The target is a DUF6894 domain-containing protein from Mesorhizobium, possibly a single domain of it, with the sequence: MPVFFFDIQDGKTRSPDTEGTEYLGIAEAQADAIRMLVAIAQDEWHDGVKSALAVQVYDDKHRPVVAAKIDCAVTVYDGPLRAN

The starting binder is an antibody Fv, with heavy (HC) and light (LC) variable domains: VH: QVQLVESGGGVVRPGRSLRLSCAASGFTISNYDMNWVRQAPGKGLEWVAYISGTFGWIYYRDSVKGRFTISRDDSKNTLYLQMNSLRTEDTAVYYCAREPLQRPGYRVDEDDGEVWGLGTTVTVSS VL: DIVMTQSPLSLSVTPGEPASISCRSSQSLEEKYFEIYLDWYLQKPGHSPQLLIYLVSNRASGVPDRFSGSGSGTEYTLKISRVEAEDVGVYYCMQADPNTSTFGQGTKLEIK

Here is the predicted structure of the unmutated complex.
Amino acid sequence: MPVFFFDIQDGKTRSPDTEGTEYLGIAEAQADAIRMLVAIAQDEWHDGVKSALAVQVYDDKHRPVVAAKIDCAVTVYDGPLRAN
Amino acid sequence: QVQLVESGGGVVRPGRSLRLSCAASGFTISNYDMNWVRQAPGKGLEWVAYISGTFGWIYYRDSVKGRFTISRDDSKNTLYLQMNSLRTEDTAVYYCAREPLQRPGYRVDEDDGEVWGLGTTVTVSS
Amino acid sequence: DIVMTQSPLSLSVTPGEPASISCRSSQSLEEKYFEIYLDWYLQKPGHSPQLLIYLVSNRASGVPDRFSGSGSGTEYTLKISRVEAEDVGVYYCMQADPNTSTFGQGTKLEIK
């Protein structure tokens, strides 16, 4: 089964994947990359939205095959309650 | 050969602007995370700004936020630092630096190590 | 911002003897999902900085094995097992978090 490597990034910091993981194919690796991003965001952003998170997935031949990011923007409106 | 060359430093009065350039050769600048780091005369190193390779995420030290803008022009393989509203405390040698690319078990390029330019001097004085 | 405090700020060493430089952070650098971004740089007189150690303990390419890094939490150490004349300069630790990077104030190493 093909091996894929995940380079996960939180703003300026990264988590290099030195071991790799076997998957049935790229579609399964991509699905797991997305699950990783959502899980990290849920755990890290429980007190509010932080920097963007990303993952870049590489195959065993040094080729980037998937790039994904997750971000969240919040707008707080200063409505009539603050119009003094 | 992998190289970074800064230019655009000079002597200016407070409140003026300068644009620093950092020309990259031997590698594609957009594949790497890049930084500007400065060093005031007789002082230590101070991080200024960062731009990531893949998504172009940008971060600044607080003291320059709103005054400085990091950018890159991929067609010219060049990193920039636009410095507006300069203050005397911005006086320093400015280095551009390529972060090492950590391989997640891959071999892409033999020369993925860190690279620094020689620096360009910015002096802000009355 | 995280403050990085180096000690000593100045170090005078006899050639062939060991040296040790410490760096303390104002809060833990430990991460749940990410590596500890703690690097060591050497700036030789009149030169640009050069990376020695990255991610706490990994030697950069071309760095002699007499250099080693270690640490966890808020305490990090650079060791030189046998100081040589070429090791003269100012040593900096640096941390990175998602939004900022912070250098220590530097440690000047001189030969006796």

The site centres on a target strand, turn and strand running from Phe5 to Pro16, with Lys12 in the turn and Arg14 just beyond it. Both antibody chains contact this stretch. The HC also covers a strand surface that includes Ala54, Tyr58 and Ala67, while the LC reaches the helical residues Ile40, Asp43 and Glu44. Binder residues are marked HC or LC and numbered sequentially along each chain; unmarked residues belong to the target. All structures and outcomes described here are computed predictions, and none has been measured. Each round is compared with the reference, the best design up to that point.

Round 1 combines LC Phe34→Leu and LC Asp97→Pro. The phenylalanine lies against Ile8, Gln9, Asp10, Arg14, Ser15 and Ile40, whereas the aspartate only grazes Lys12 and Thr13. Carrying these mutations, the binder is predicted to attach less firmly. No reliable pose emerges, so lost aromatic packing cannot be distinguished from a loop distorted by proline.

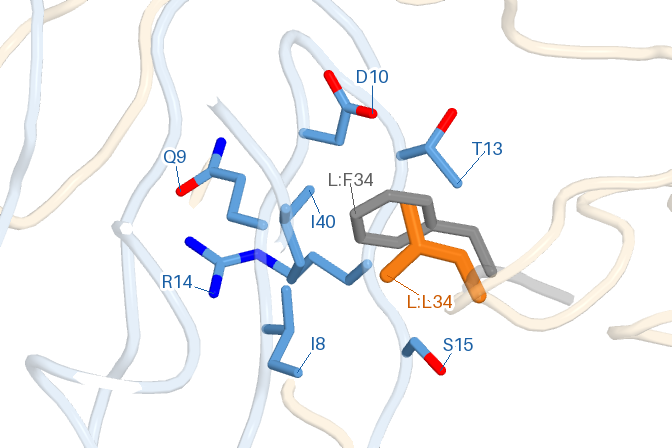
LC Phe34→Leu, with the old side chain in gray, the new in orange, and target residues including Ile8, Arg14 and Ile40 in blue. In every panel, a dashed line is a polar contact in that particular model; the discussion ignores those that don't recur across predictions.

Round 2 makes HC Phe55→Asp and HC Arg107→Asn. The ring covers Ala54, Ala67, Ala68 and Lys69, and the arginine brushes His62. Predicted binding moves sharply downward. The complex cannot be placed with confidence, but a carboxylate is probably a poor match for an alanine-rich patch, where it would shed water with little compensation.

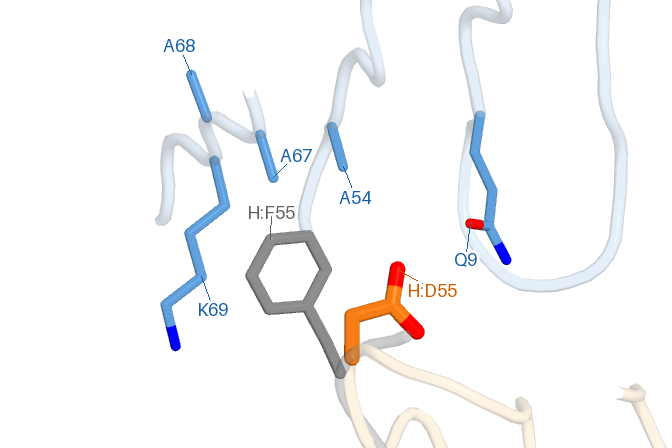
HC Phe55→Asp, overlaid on the earlier pose, beside Ala54, Ala67, Ala68 and Lys69.

Round 3 tests HC Arg107→Glu alone, reversing the charge of the residue that skims His62. With this mutation, modelled binding holds steady. The glutamate makes no lasting contact, which suggests a peripheral position and points to HC Phe55→Asp as the likelier cause of the preceding loss.

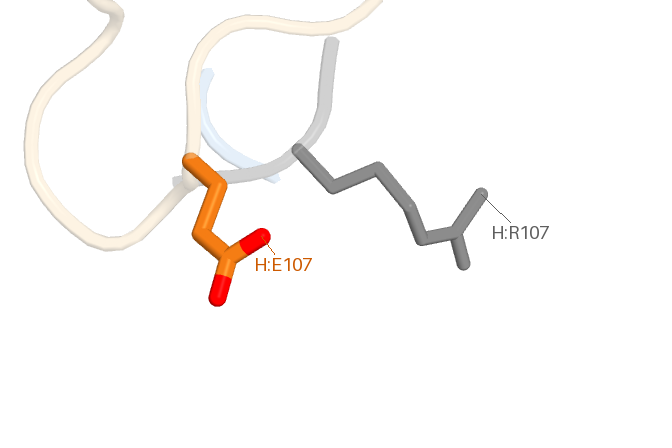
HC Arg107→Glu, with the old binder overlaid on the new pose and no target residue near enough to draw.

Round 4 introduces HC Tyr59→Phe, removing the hydroxyl from a ring that rests on Gly11 and Lys12. If tested, this variant should come out level with the reference. Phenylalanine keeps both contacts, so the hydroxyl appears dispensable.

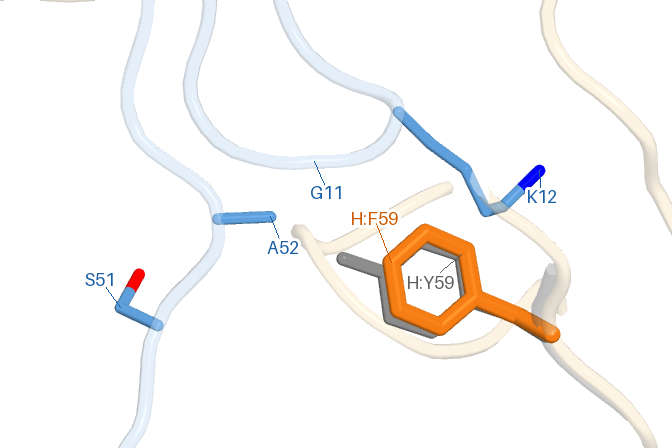
HC Tyr59→Phe beside Gly11, Lys12, Ser51 and Ala52.

Round 5 pairs HC Pro104→Ser with LC Asn99→His. The proline sits against Phe5, Asp7, Asp17 and Tyr58, while the asparagine lightly touches Lys12 and Ser51. If both mutations are introduced, binding is expected to stay about the same. Both new residues make only glancing contacts, but LC Glu35 gains a backbone hydrogen bond with Arg14, which may offset the lost packing.

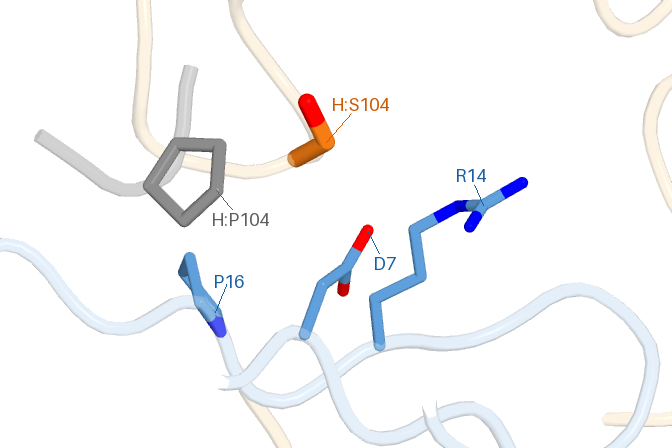
HC Pro104→Ser near Asp7, Arg14 and Pro16, with the old binder overlaid on the new pose.

Round 6 makes LC Ala96→Ser and LC Thr100→Ser in CDR-L3. The alanine just reaches Lys12 and Thr13, and the threonine backbone hydrogen-bonds to Lys12. The model estimates that the pair leaves binding essentially unchanged. Both serines touch the target only lightly, and the backbone bond disappears. Lys12 instead gains a hydrogen bond with HC Asn35 and a salt bridge with HC Glu99, possibly an even exchange.

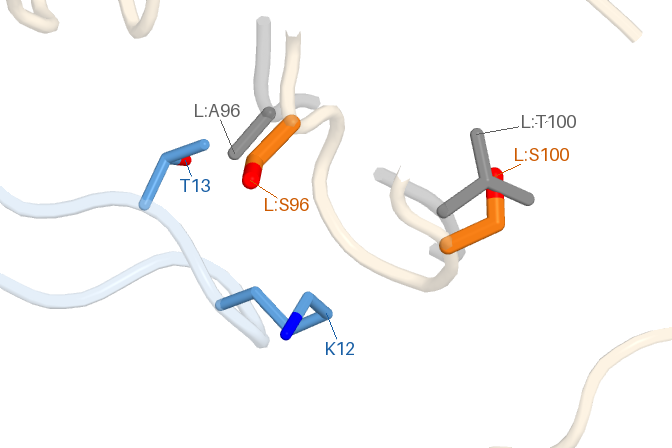
LC Ala96→Ser and LC Thr100→Ser beside Lys12 and Thr13.

Round 7 isolates LC Ala96→Ser, at the fringe of Lys12 and Thr13. Carrying this mutation, the binder is predicted to attach more firmly, and it replaces the starting design as the reference. The serine's own contacts remain faint, but HC Glu99 forms the salt bridge with Lys12 and HC Phe55 meets Gln9, which loses its hydrogen bond with HC Tyr50. The benefit is probably indirect, perhaps a small adjustment around the target's turn, and LC Thr100→Ser seems to cancel it in round 6.

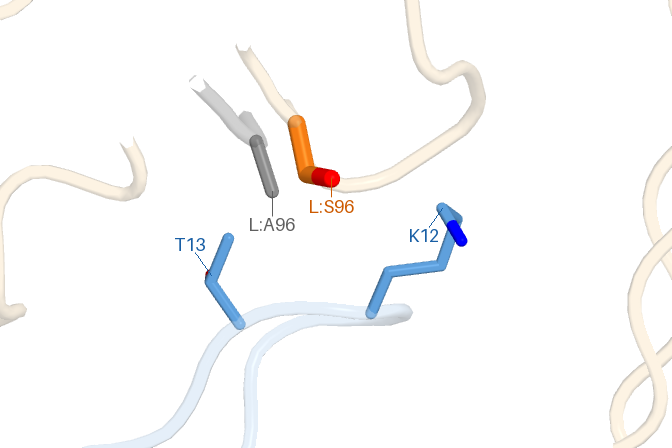
LC Ala96→Ser beside Lys12 and Thr13.

Round 8 combines HC Glu99→Tyr and LC Phe34→Val. The glutamate pairs with Lys12, and the phenylalanine contacts Ile8, Gln9, Asp10, Arg14 and Ser15. Predicted binding moves in neither direction. The tyrosine finds no stable partner, while the valine settles against Thr13, Arg14 and Ser15. Neither the salt bridge nor this ring therefore looks essential, although new packing of HC Phe55 on Ala68 and HC Trp57 on Lys69 may compensate.

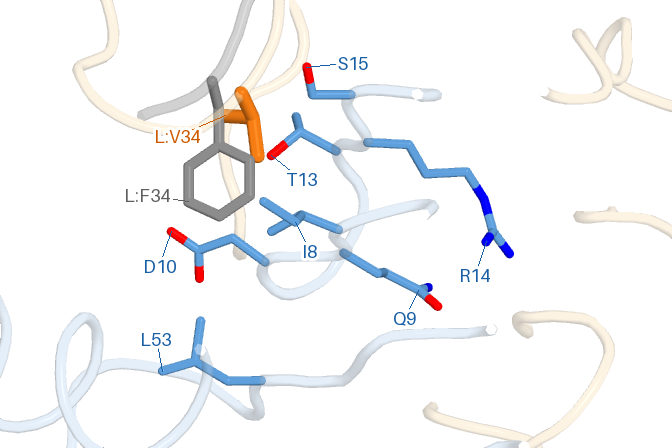
LC Phe34→Val among target residues including Ile8, Thr13, Arg14 and Ser15.

Round 9 makes HC Trp57→Thr and LC Ser96→Gln. The tryptophan spans Gln9, Gly11, Ala52, Leu53 and Ala54, and the serine borders Lys12 and Thr13. With these mutations, computed binding weakens greatly, and no dependable pose remains. Threonine may be too small to cover the strand surface, and glutamine may crowd the turn; the effects cannot be separated.

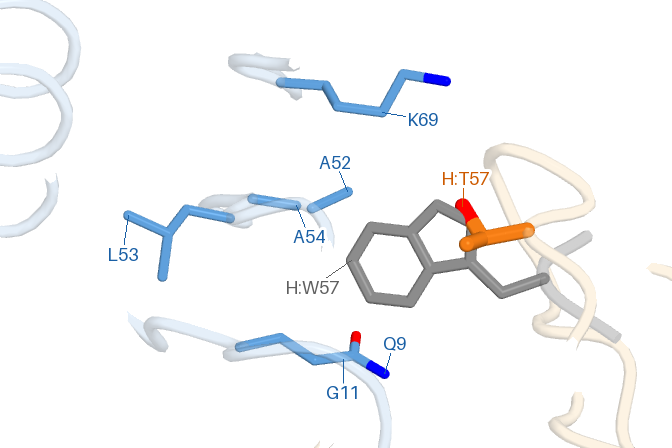
HC Trp57→Thr near Gln9, Gly11, Ala52, Leu53 and Ala54.

Round 10 alters CDR-H2 with HC Thr54→Gln and HC Tyr59→Asn. The threonine leans on Gln56, and the tyrosine on Gly11 and Lys12. If tested, the variant should fall behind the reference. The glutamine scarcely reaches Gln56, and the asparagine holds no steady contact. Lost packing at either position could account for the decline.

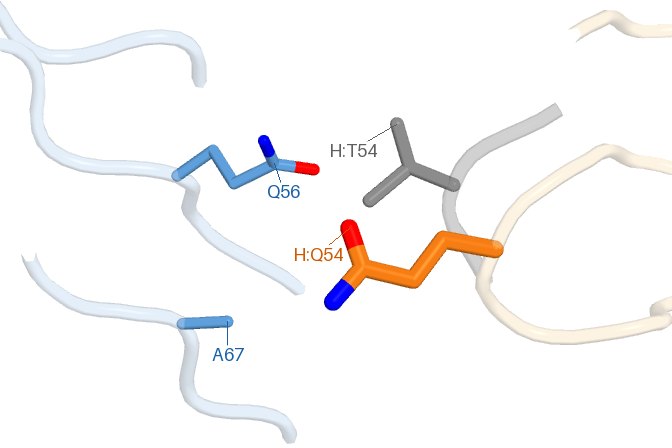
HC Thr54→Gln beside Gln56 and Ala67.

Round 11 introduces LC Asp97→Ser and LC Pro98→Ser. The aspartate grazes Lys12 and Thr13, while the proline rests on Asp10 and shares a backbone hydrogen bond with Lys12. With both serines in place, binding is expected to stay much the same. They reproduce the earlier contacts, suggesting that backbone position matters more here than either original side chain.

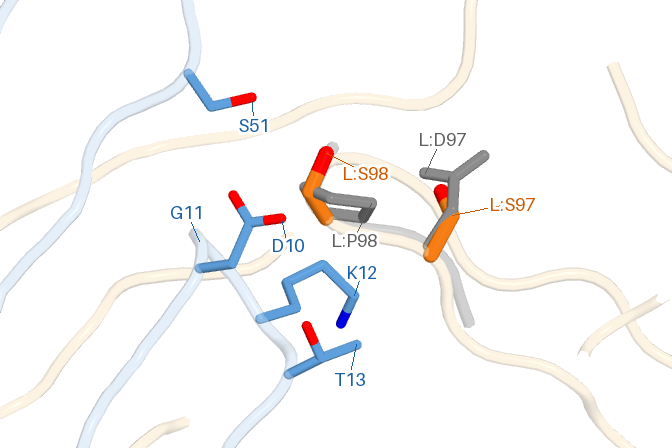
LC Asp97→Ser and LC Pro98→Ser near Asp10, Gly11, Lys12 and Thr13.

Round 12 pairs HC Gly105→Leu with LC Phe34→Asn. The glycine bonds backbone to backbone with Asp17, and the phenylalanine covers Ile8 to Asp10, Arg14 and Ser15. The model estimates that the pair diminishes binding. The leucine trades the Asp17 bond for packing on Phe5 and Tyr58 and a backbone bond to His62, while HC Pro104 loses Tyr58. The asparagine offers only a hydrogen bond to Asp10. A shifted CDR-H3 or the loss of nonpolar contact at LC 34 may be responsible.

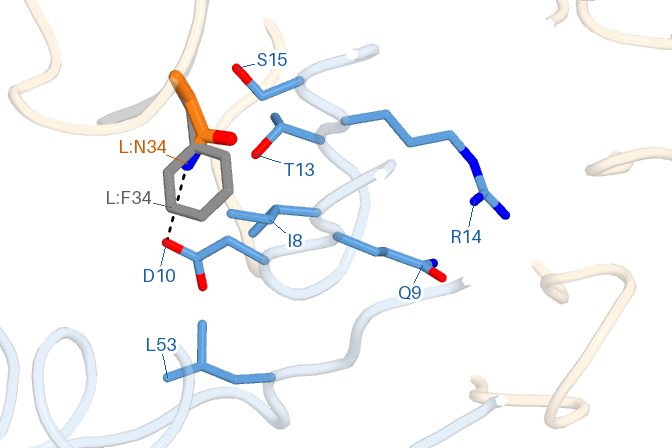
LC Phe34→Asn among target residues including Ile8, Asp10, Arg14 and Ser15.

Round 13 makes LC Asn99→Glu and LC Ser101→Tyr. The asparagine brushes Lys12, and the serine hydrogen-bonds to it. Carrying both mutations, the binder is predicted to attach far less firmly. Without a trustworthy pose the cause is uncertain, but a bulky tyrosine could both break the hydrogen bond and obstruct the space that receives Lys12.

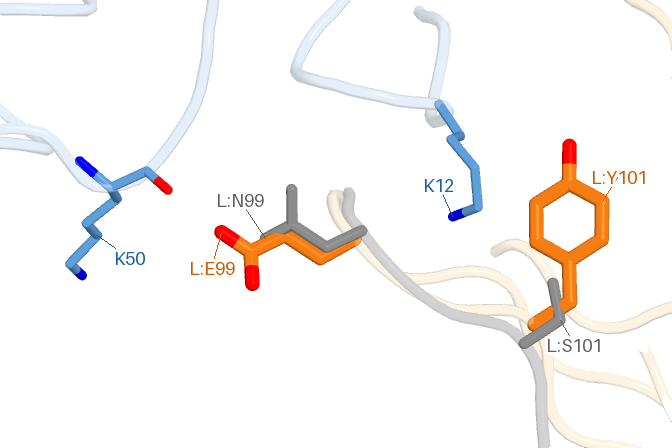
LC Asn99→Glu and LC Ser101→Tyr beside Lys12 and Lys50.

Round 14 introduces HC Pro104→Arg and LC Ser96→Arg. The proline contacts Phe5, Asp7, Asp17 and Tyr58, and the serine skirts Lys12 and Thr13. Predicted binding turns steeply downward, leaving the pose unresolved. As in round 9, a long side chain at LC 96 may not fit, and this one also brings positive charge near Lys12. The HC arginine could contribute as well.

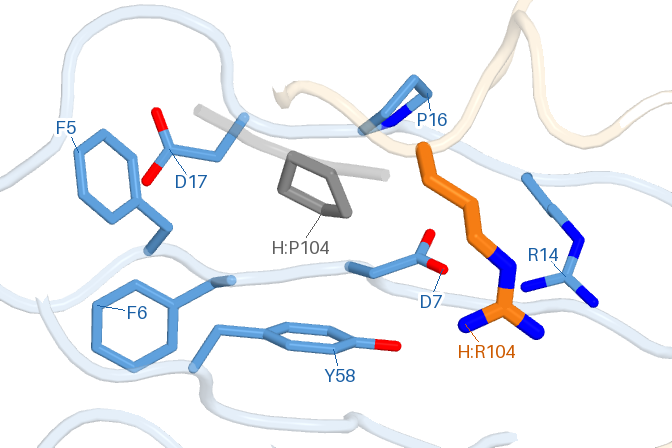
HC Pro104→Arg, overlaid on the earlier pose, near Phe5, Asp7, Asp17 and Tyr58.

Round 15 combines HC Trp57→Phe and LC Tyr37→Leu. The tryptophan covers Gln9, Gly11 and Ala52 to Ala54, while the tyrosine lies against Thr13 and hydrogen-bonds to the Arg14 backbone. With this pair, modelled binding weakens. The phenylalanine contacts Ala52, Ala54 and Lys69. The leucine keeps Thr13 but has no hydroxyl to offer Arg14, so the missing bond is a plausible cause, as is the smaller reach of the HC ring.

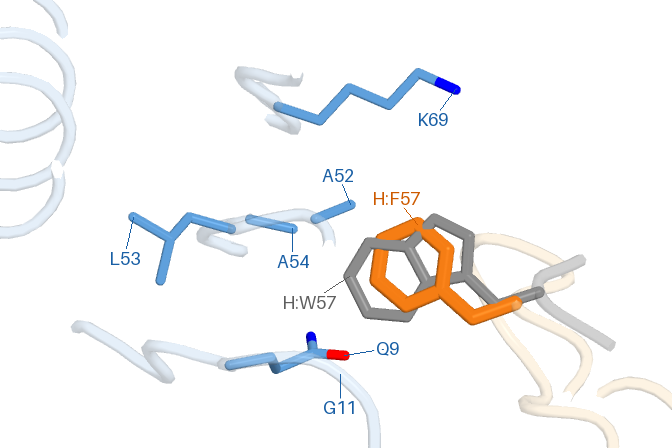
HC Trp57→Phe near Gln9, Ala52, Ala54 and Lys69.

Round 16 makes HC Tyr106→Leu and LC Glu35→Phe. The tyrosine rests on His62, and the glutamate hardly touches Arg14. If tested, this variant should come out ahead of the reference, and both mutations are carried forward. The leucine retains His62, and the phenylalanine packs against Ser15 and Pro16. Elsewhere, HC Tyr50 regains its bond to Gln9 and the HC Glu99 salt bridge disappears. Aromatic rings pack well on proline, making the LC mutation the likelier contributor, although it is not tested alone.

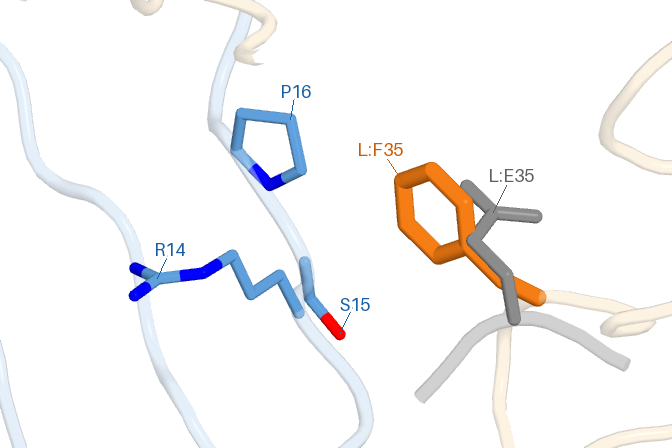
LC Glu35→Phe beside Arg14, Ser15 and Pro16.

Round 17 pairs HC Trp57→Phe with HC Tyr59→Val. The tryptophan now contacts Gln9, Gly11, Ala52 to Ala54 and Lys69, and the tyrosine Gly11 and Lys12. If both mutations are introduced, binding is predicted to improve, and this variant becomes the reference. Each new residue gives up Gly11 but preserves the other contacts, which alone does not explain the gain. Two smaller nonpolar neighbours may simply fit together better. The result also suggests that the loss in round 15 arises from LC Tyr37→Leu or from the different surrounding residues.

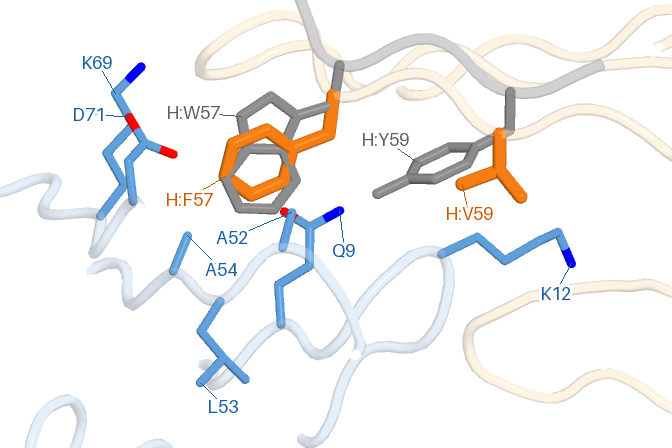
HC Trp57→Phe and HC Tyr59→Val near Gln9, Lys12, Ala52, Ala54 and Lys69.

The best design overall is that of round 17, which carries HC Trp57→Phe, HC Tyr59→Val, HC Tyr106→Leu, LC Glu35→Phe and LC Ala96→Ser. It is predicted to bind far better than the starting design, with moderate confidence in the modelled interface. Its sequence is: VH: QVQLVESGGGVVRPGRSLRLSCAASGFTISNYDMNWVRQAPGKGLEWVAYISGTFGFIVYRDSVKGRFTISRDDSKNTLYLQMNSLRTEDTAVYYCAREPLQRPGLRVDEDDGEVWGLGTTVTVSS VL: DIVMTQSPLSLSVTPGEPASISCRSSQSLEEKYFFIYLDWYLQKPGHSPQLLIYLVSNRASGVPDRFSGSGSGTEYTLKISRVEAEDVGVYYCMQSDPNTSTFGQGTKLEIK

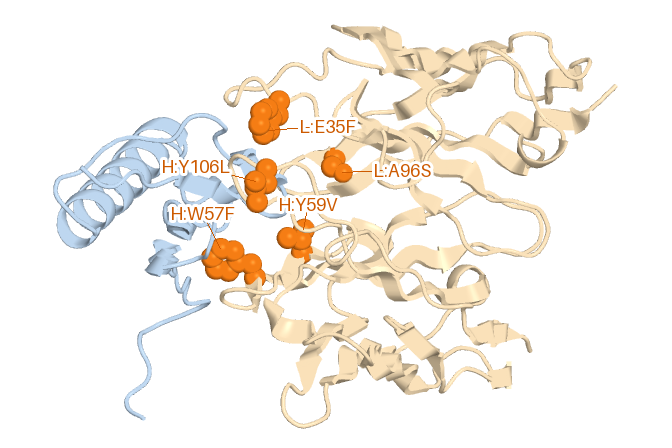
The final complex, with the target in pale blue, the binder in pale orange and side chains that differ from the start as orange spheres.

Taken together, the predictions favor a binder that surrounds Lys12 without crowding it. In the best design, HC Trp47, HC Tyr50 and HC Val59 pack against this lysine, while LC Ser101 and the LC Pro98 backbone hydrogen-bond to it. Serine is the preferred residue among those tried at nearby LC 96. Other polar anchors are the salt bridges from HC Asp33 to Arg14 and LC Lys32 to Asp43, neither tested by mutation, and the bond from LC Tyr37 to the Arg14 backbone.

Around these anchors, the predictions favor nonpolar packing: aromatic rings at HC 55 and HC 57 over the alanine-rich strands, a hydrophobic residue at HC 59, and a ring at LC 35 against Ser15 and Pro16. Leucine suffices at HC 106 against His62. LC Phe34 appears less central, since valine is tolerated in one pairing and the ring is not among the final design's main contacts. The changes to avoid, all inferred from paired mutations, are long side chains at LC 96, bulk at LC 101, an acid at HC 55, small polar residues at HC 57, HC 59 or LC 34, and removal of the tyrosine at LC 37.